Designing a nanobody against a HicB-like antitoxin

A protein surface that mixes charge with hydrophobic patches poses a chemical problem. Covering nonpolar side chains is favorable, but stripping water from a carboxylate is costly unless the binder replaces the lost interactions. The site considered here, on a HicB-like antitoxin domain protein from the Terrabacteria group, has both kinds of residue along a helix and a neighboring strand. All structures and effects described are computed, not measured.

Target sequence: MQKITSNLPLSYYMELKYQIILIPDPSGGYVATIEELPGCLSQGDSIEEALDNIAEAKELWLECTYENKQEIELPRTSGNFERYIIRYI

Starting nanobody: EVQLQASGGGFVQPGGSLRLSCAASGAISNLVVAGWFRQAPGKEREFVSAIRLTISGRHYYADSVKGRFTISRDNSKNTVYLQMNSLRAEDTATYYCAWNDNPGSLYQYAYWGQGTQVTVSS

Predicted complex (target, then binder):
């Protein structure tokens, strides 16, 4: 039994609200990542740009993973909208 | 290894049209996005258009080319196209195709073609 594969449509996953982690770059921009989605990351010169870019990266990540029938981890945080935090290293 | 062959450039008058092609070969099974960039002499390379190689086929355009350029893909071939209509002198540049195999990123293109020259002049 494949408990980790889902019969849900791609649109279900596209609507999930994942927490976005922004990491300030010493050069003045941000790297954005989503911890539940390994390898899903982006960057931008501003918070707004990084958030826009990670949204596009998330869509591509989900499309590729869904088409390859691979597991998609659900958000670890609750909420009906996307949130972000800034994490300093 | 991935090899990209861009073609279709040329000389055209303002208001004219050209169609660029970019064929990918080699180890291409993991490619997920393809795009077009351009660089005029003395200027930085700039984004023109991109298309996802997934079933959705979502496509993107720089504001400067929206409504005039159309990106497309032949699903049976590993080729992307850029239909350029209503060309202007400022579209003059070397056009480069680029492909990426990173499913979690739209921002790093791993493979680049040699480029094809587009010249728009009276």
């Amino acid at each position: 039994m494949q408990k980790i594969t889902s019969n849900l449509p791609l649109s279900y996953y596209m609507e999930l609200k994942y927490q976005i982690i922004l990491i300030p770059d010493p050069s003045g921009g941000y790297v954005a990542t989503i911890e539940e989605l390994p390898g899903c990351l982006s960057q931008g010169d501003s918070i707004e740009e990084a958030l826009d870019n990670i949204a596009e990266a998330k869509e591509l990540w989900l499309e590729c993973t869904y088409e390859n029938k691979q597991e998609i981890e659900l958000p670890r945080t609750s909420g009906n909208f996307e949130r972000y935090i800034i994490r300093y290293i | 290894e991935v090899q990209l062959q861009a073609s279709g450039g040329g000389f055209v008058q303002p208001g004219g049209s050209l169609r660029l092609s970019c064929a990918a070969s080699g180890a291409i099974s993991n490619l997920v996005v393809a795009g077009w960039f351009r660089q005029a002499p003395g200027k930085e390379r700039e984004f023109v258009s991109a298309i996802r190689l997934t079933i959705s086929g979502r496509h993107y355009y720089a504001d400067s080319v929206k409504g005039r350029f159309t990106i497309s893909r032949d699903n049976s071939k590993n080729t992307v196209y850029l239909q350029m209509n209503s060309l202007r002198a400022e579209d003059t540049a070397t056009y480069y195709c680029a492909w990426n195999d990173n499913p979690g990123s739209l921002y790093q293109y791993a493979y680049w073609g040699q480029g094809t020259q587009v010249t728009v002049s009276s």

Numbering is sequential along each chain, with no antibody scheme applied. All substitutions are in the binder, mainly in its binding loops, CDR1 to CDR3. Each variant is built on and compared with the best design so far, the incumbent. The starting design has no reliable placement on the target.

Variant 1. R52->Y/Y107->S removes a positive charge from CDR2 and an aromatic ring from CDR3, neither with an established partner. The modelled interface deteriorates. The binder still has no dependable pose, so contacts cannot explain the decline.

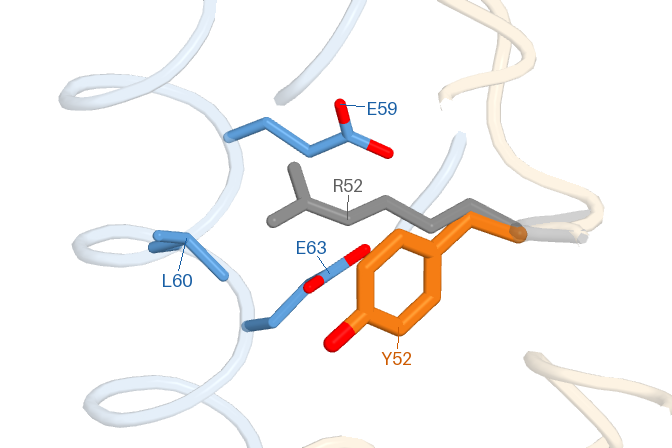
R52->Y near target E59, L60 and E63, with the old binder superimposed on the new pose (old side chain gray, new orange, target residues blue). Dashes in these pictures mark polar contacts in a single prediction; the text follows the consensus of the predictions, so the two can differ.

Variant 2. P103->V/Y107->L puts aliphatic side chains at two CDR3 positions whose contacts are unknown. The pair is expected to reduce affinity. Placement remains uncertain, leaving no structural explanation.

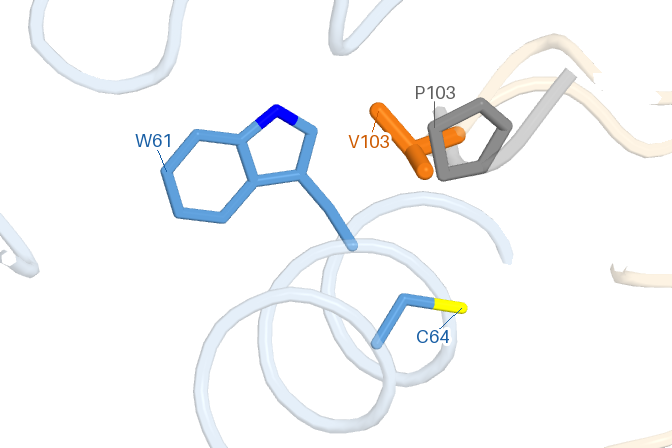
P103->V with target W61 and C64.

Variant 3. R52->E/L106->I reverses a CDR2 charge and shifts a side-chain branch in CDR3, again with no known contacts. Predicted affinity falls, and no convincing complex emerges. An added carboxylate may suit an acidic target poorly, but its effect is not isolated.

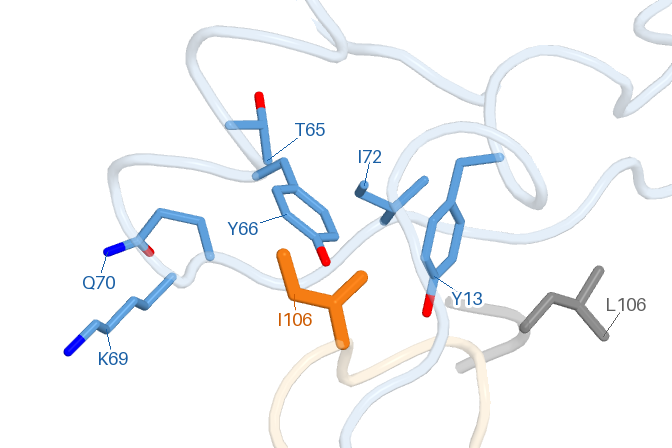
L106->I near target Y13, T65, Y66, K69, Q70 and I72, with the old binder superimposed on the new pose.

Variant 4. R58->K exchanges one cation for another at a CDR2 position with no defined partner. The modelled interface improves, and this variant becomes the incumbent. The binder now has a credible pose, in which K58 forms salt bridges with target E56 and E59. Since arginine is also positive, charge alone cannot be the reason; lysine's smaller head group may fit better between these carboxylates.

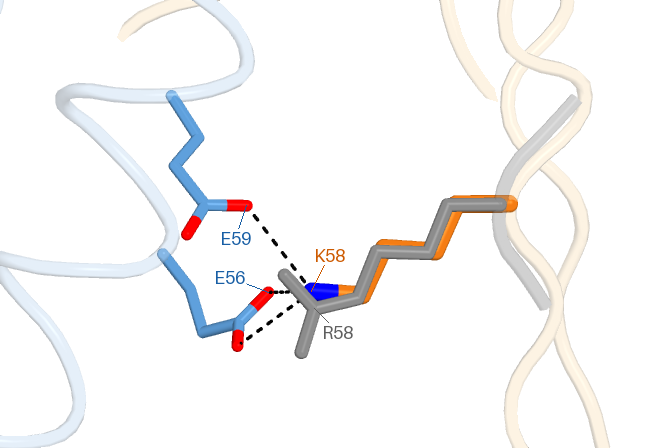
R58->K with target E56 and E59.

Variant 5. V32->P/R52->K/S56->I/P103->S alters all three loops. In the incumbent, V32 rests against target L60 and C64, and P103 against L60, W61 and C64. R52 forms salt bridges with target E56, E59 and E63 while lying against L60, and S56 hydrogen-bonds to E63. The modelled interface deteriorates sharply, and the pose becomes unreliable. Lysine may not span three carboxylates as arginine does, and isoleucine has no hydroxyl, but any of the four substitutions could be responsible.

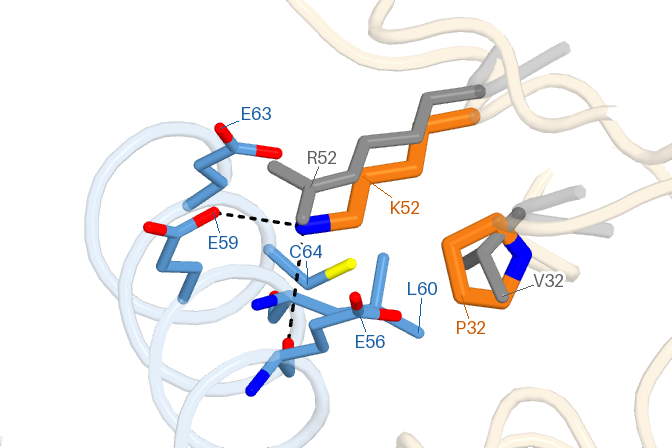
R52->K and V32->P with target E56, E59, L60, E63 and C64.

Variant 6. V32->I/L106->A enlarges the valine that touches target L60 and C64 and shortens the leucine that touches target E56 and L60. A large loss of affinity is expected. No trustworthy pose remains. Crowding at binder position 32 and lost packing at 106 are both plausible causes.

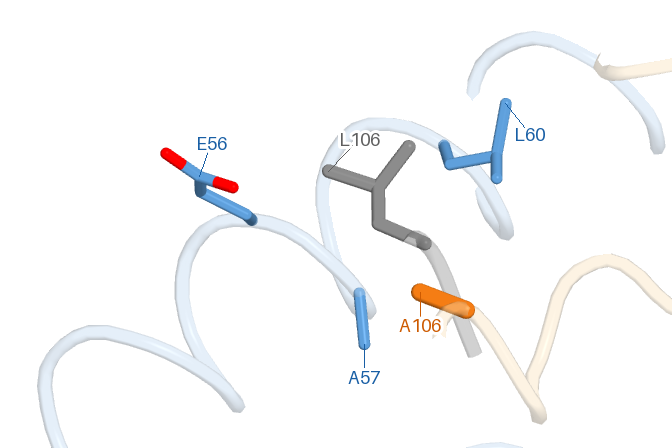
L106->A with target E56, A57 and L60.

Variant 7. V32->L/R52->L/S56->N/L106->M changes three residues that contact target L60, along with the serine bonded to target E63. Here the modelled interface deteriorates greatly, losing its defined placement. Leucine cannot replace the salt bridges of R52, which is one likely contribution among several.

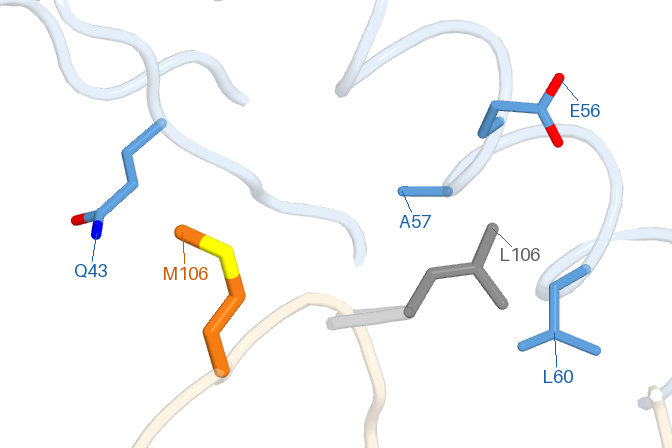
L106->M near target Q43, E56, A57 and L60, with the variant superimposed on the earlier pose.

Variant 8. T54->A/S56->A/P103->Y/S105->E removes two hydroxyls bonded to target E63, replaces the proline against target L60, W61 and C64, and charges a serine that only grazes target L41. The combination is expected to reduce affinity greatly, and the pose is no longer dependable. Losing two donors to one carboxylate could be costly, as could adding an acid, but no single substitution can be blamed.

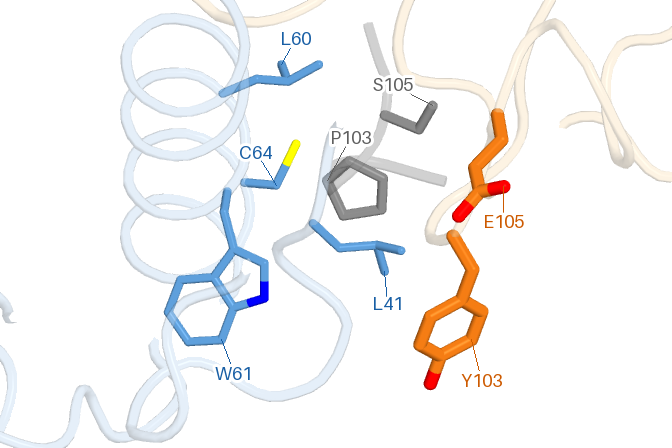
P103->Y and S105->E near target L41, L60, W61 and C64, with the variant superimposed on the earlier pose.

Variant 9. R52->L/L106->V replaces the arginine paired with three target glutamates and trims the leucine against target E56 and L60. Predicted affinity drops steeply. With no secure placement to inspect, we can only infer that the missing salt bridges, perhaps with reduced packing, are responsible.

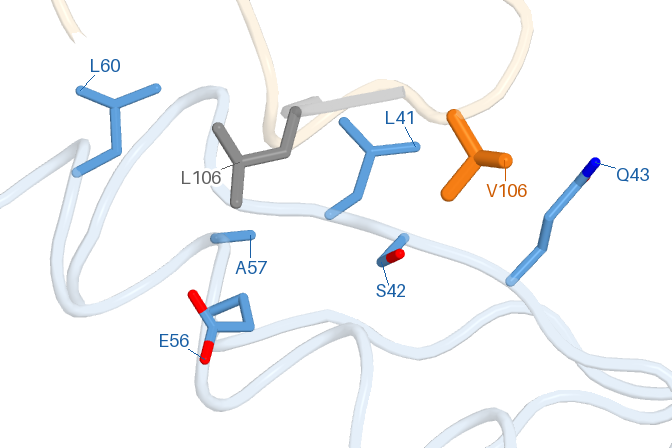
L106->V near target L41, S42, Q43, E56, A57 and L60, with the variant superimposed on the earlier pose.

Variant 10. V32->T/T54->I/S105->Y changes the valine on target L60 and C64, the threonine that bonds to target E63 and touches E67, and the serine near target L41. The modelled interface deteriorates severely and has no reliable geometry. The first two substitutions may mismatch polarity, placing a hydroxyl on a nonpolar patch and a hydrocarbon beside a carboxylate.

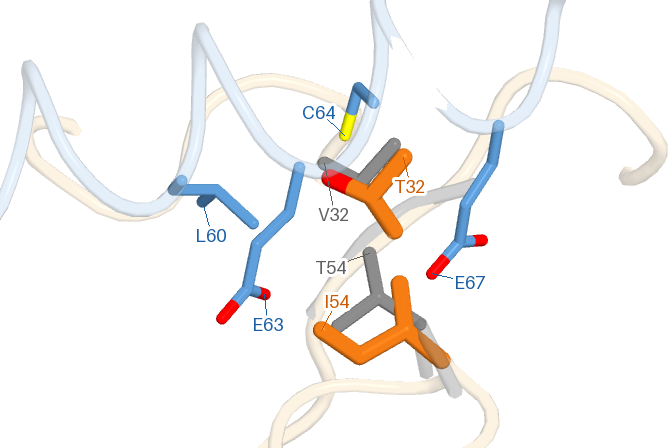
T54->I and V32->T near target L60, E63, C64 and E67, with the variant superimposed on the earlier pose.

Variant 11. R52->K/I55->Q/G104->P/L106->F alters the salt-bridging arginine and the leucine on target E56 and L60. It also replaces I55, which packs against target E67 and bonds to it through the backbone, and G104, which shares a backbone hydrogen bond with target L41. Affinity is expected to fall greatly. The binder cannot be placed with confidence. Proline restricts the backbone and lacks an amide hydrogen, so it may disrupt the pairing with L41, though three other changes confound this reading.

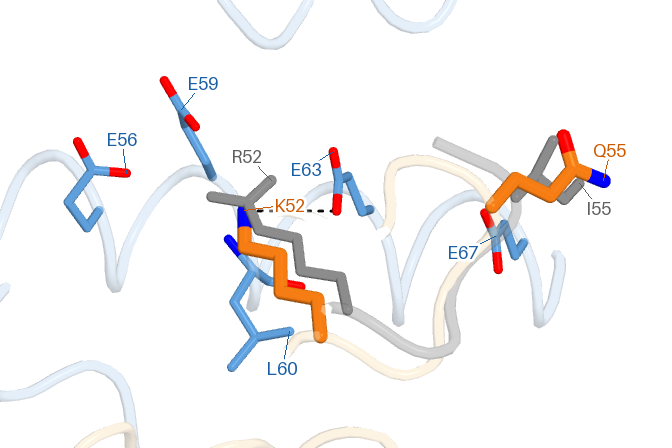
R52->K and I55->Q with target E56, E59, L60, E63 and E67.

Variant 12. V32->L/G104->N enlarges the valine against target L60 and C64 and gives a side chain to the glycine paired with target L41. The result is a large deterioration of the modelled interface, with an uncertain pose. Every replacement of V32 so far has fared badly, suggesting a tight fit, although none was made alone.

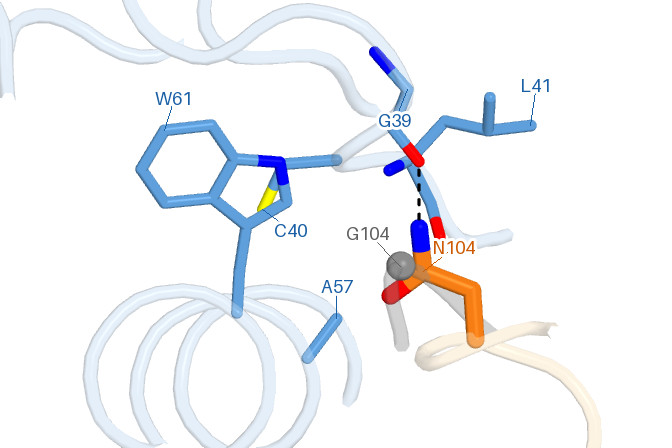
G104->N with target G39, C40, L41, A57 and W61.

Variant 13. S105->F places an aromatic ring where serine makes only glancing contact with target L41. Predicted affinity is essentially unchanged, and the incumbent stays. F105 does pack against L41, so an added contact need not bring a net gain.

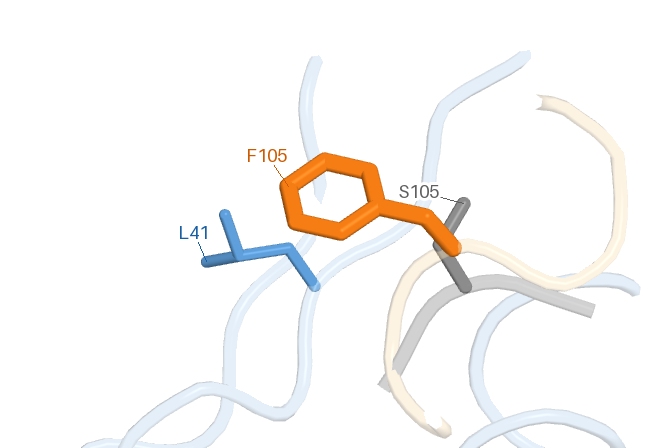
S105->F with target L41.

Variant 14. P103->Y/G104->D replaces the proline on target L60, W61 and C64 and the glycine bonded to the backbone of target L41. This pair is expected to enhance affinity and is carried forward. Y103 covers the same three residues, while D104 touches and hydrogen-bonds to target S42. Binder L106 loses its contacts with target E56 and L60, suggesting that CDR3 rearranges. The larger ring may cover the hydrophobic patch better, but its failure within variant 8 shows that context matters.

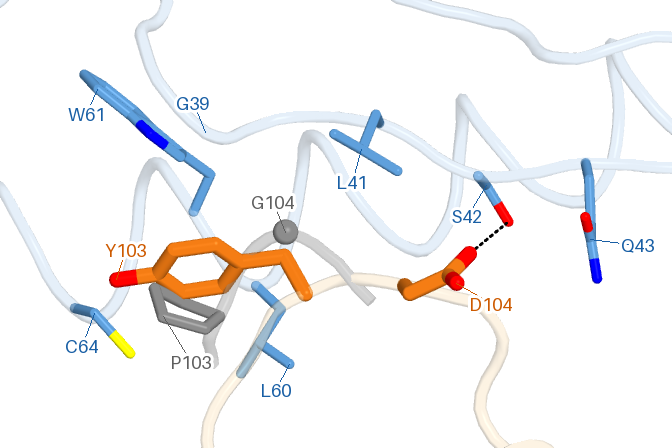
P103->Y and G104->D with target G39, L41, S42, Q43, L60, W61 and C64.

Variant 15. I28->V/S105->F/Q108->N changes two residues with no stable target contact and a glutamine that brushes target Q43. The modelled interface improves, giving a new incumbent. V28 makes no steady contact, but F105 lies against target E56 and N108 hydrogen-bonds to Q43. Binder Y103 also reaches target G39 and A57, and Y107 packs against Q43. F105 has a different partner than in variant 13, so the altered loop may use it better, though the gain belongs to the trio.

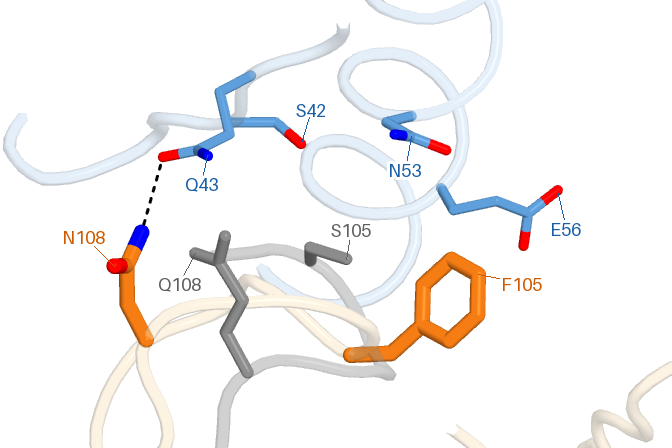
S105->F and Q108->N with target S42, Q43, N53 and E56.

Variant 16. V33->D/Y103->W/D104->Y changes the CDR1 valine on target L60, the tyrosine spanning target G39, A57, L60, W61 and C64, and the aspartate against target S42. These substitutions are expected to reduce affinity greatly. D33 hardly reaches L60, W103 loses A57 and C64, and binder N108 loses its bond to target Q43. Meanwhile Y104 lies along target L41, S42 and Q43, and F105 gains target N53. Poorer coverage of the hydrophobic patch and a new charge beside it probably outweigh those additions.

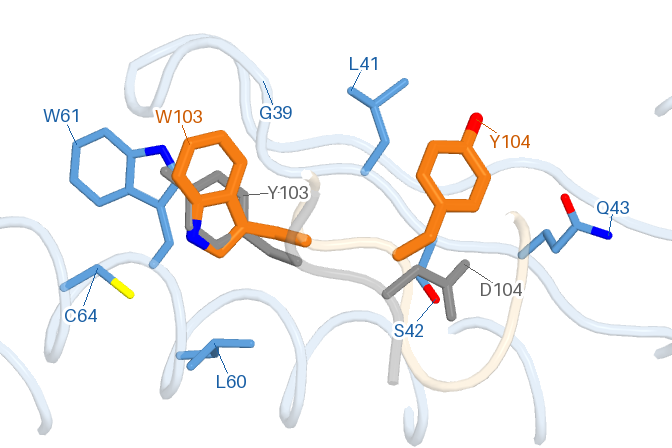
Y103->W and D104->Y with target G39, L41, S42, Q43, L60, W61 and C64.

Variant 17. N30->G/V33->A shrinks two CDR1 residues, of which only V33 has a steady contact, with target L60. The modelled interface deteriorates. Neither new residue holds a contact. In CDR3, F105 gains L60 and Y107 bonds to target N53, but Y103 loses target G39, and Y107 and N108 lose their interactions with target Q43. Alanine is probably too short to cover L60, although the glycine may also contribute.

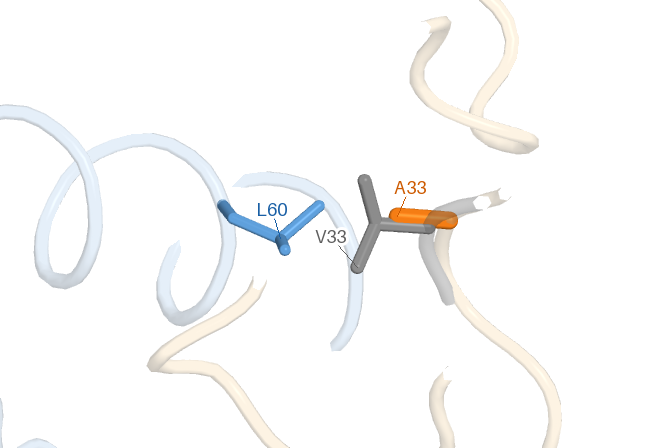
V33->A with target L60.

Variant 18. N100->K/D104->F/L106->P/A110->P revises CDR3. D104 touches target S42, L106 skims target E49 and N53, and the other two have no steady partner. The set is expected to enhance affinity and becomes the incumbent. F104 lies across target L41, S42 and Q43, while F105 gains a backbone hydrogen bond to S42 and packing against N53. P106 only grazes N53, and K100 and P110 make no lasting contact. Y103 gives up target G39 and A57, and Y107 leaves Q43. The new ring may suit the strand, and the prolines may stiffen the loop, but these effects are not separated.

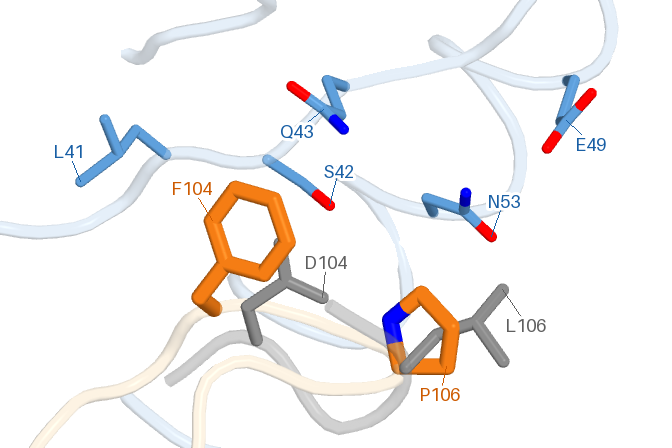
D104->F and L106->P with target L41, S42, Q43, E49 and N53.

Variant 19. R52->G/F104->H/F105->N removes the arginine bridging target E56, E59 and E63 and puts polar residues in place of the rings on the target strand and on N53 and E56. Predicted affinity falls sharply, and no reliable pose survives. Losing both charge pairing and nonpolar coverage is the likely cause.

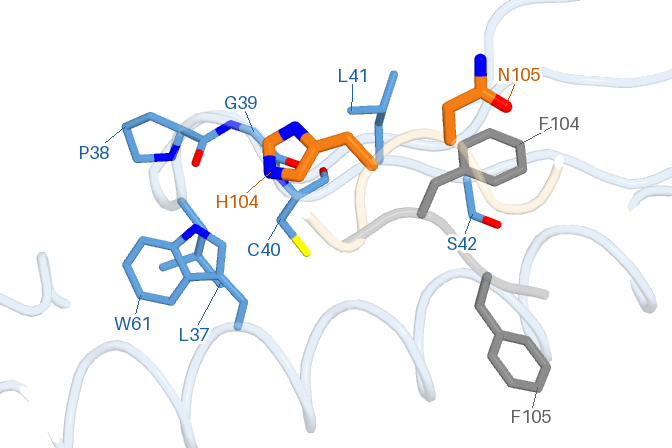
F105->N and F104->H near target L37, P38, G39, C40, L41, S42 and W61, with the variant superimposed on the earlier pose.

The best design overall is variant 18, with a confidently modelled interface far better than that of the start. Relative to the starting nanobody, it carries I28->V/R58->K/N100->K/P103->Y/G104->F/S105->F/L106->P/Q108->N/A110->P.

Final sequence: EVQLQASGGGFVQPGGSLRLSCAASGAVSNLVVAGWFRQAPGKEREFVSAIRLTISGKHYYADSVKGRFTISRDNSKNTVYLQMNSLRAEDTATYYCAWKDNYFFPYNYPYWGQGTQVTVSS

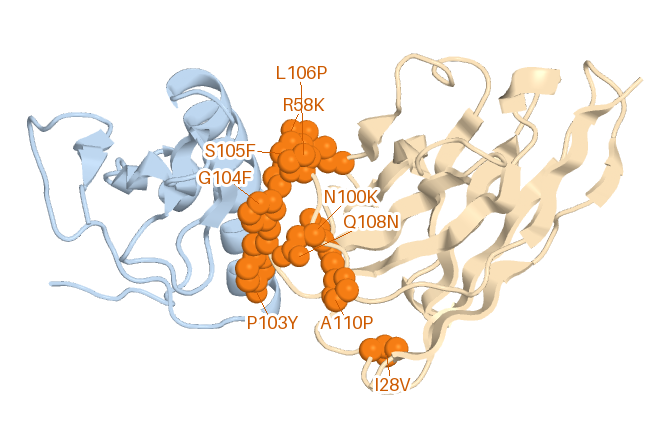
The final complex, with the target pale blue, the binder pale orange and side chains that differ from the start as orange spheres.

On the target's acidic helix, the predictions favor cations and hydrogen-bond donors. Binder R52 pairs with target E56, E59 and E63, and K58 with E56 and E59. The hydroxyls of binder T54 and S56 serve E63, framework Y60 bonds to E56, and the backbone of I55 bonds to target E67. Lysine at 58 is the only gain traced to a single substitution.

On the hydrophobic patch of target L60, W61 and C64, the predictions favor valines at binder positions 32 and 33 and tyrosine at 103. Phenylalanine at binder position 104 covers the target strand from L41 to Q43, and another at 105 packs against target N53 and E56 while its backbone bonds to S42.

The predictions argue against replacing binder R52, even with lysine, removing the hydroxyls at 54 and 56, or changing the size or polarity of the two valines. These cautions come from combined substitutions, so they are firmer for the overall pattern than for any one position.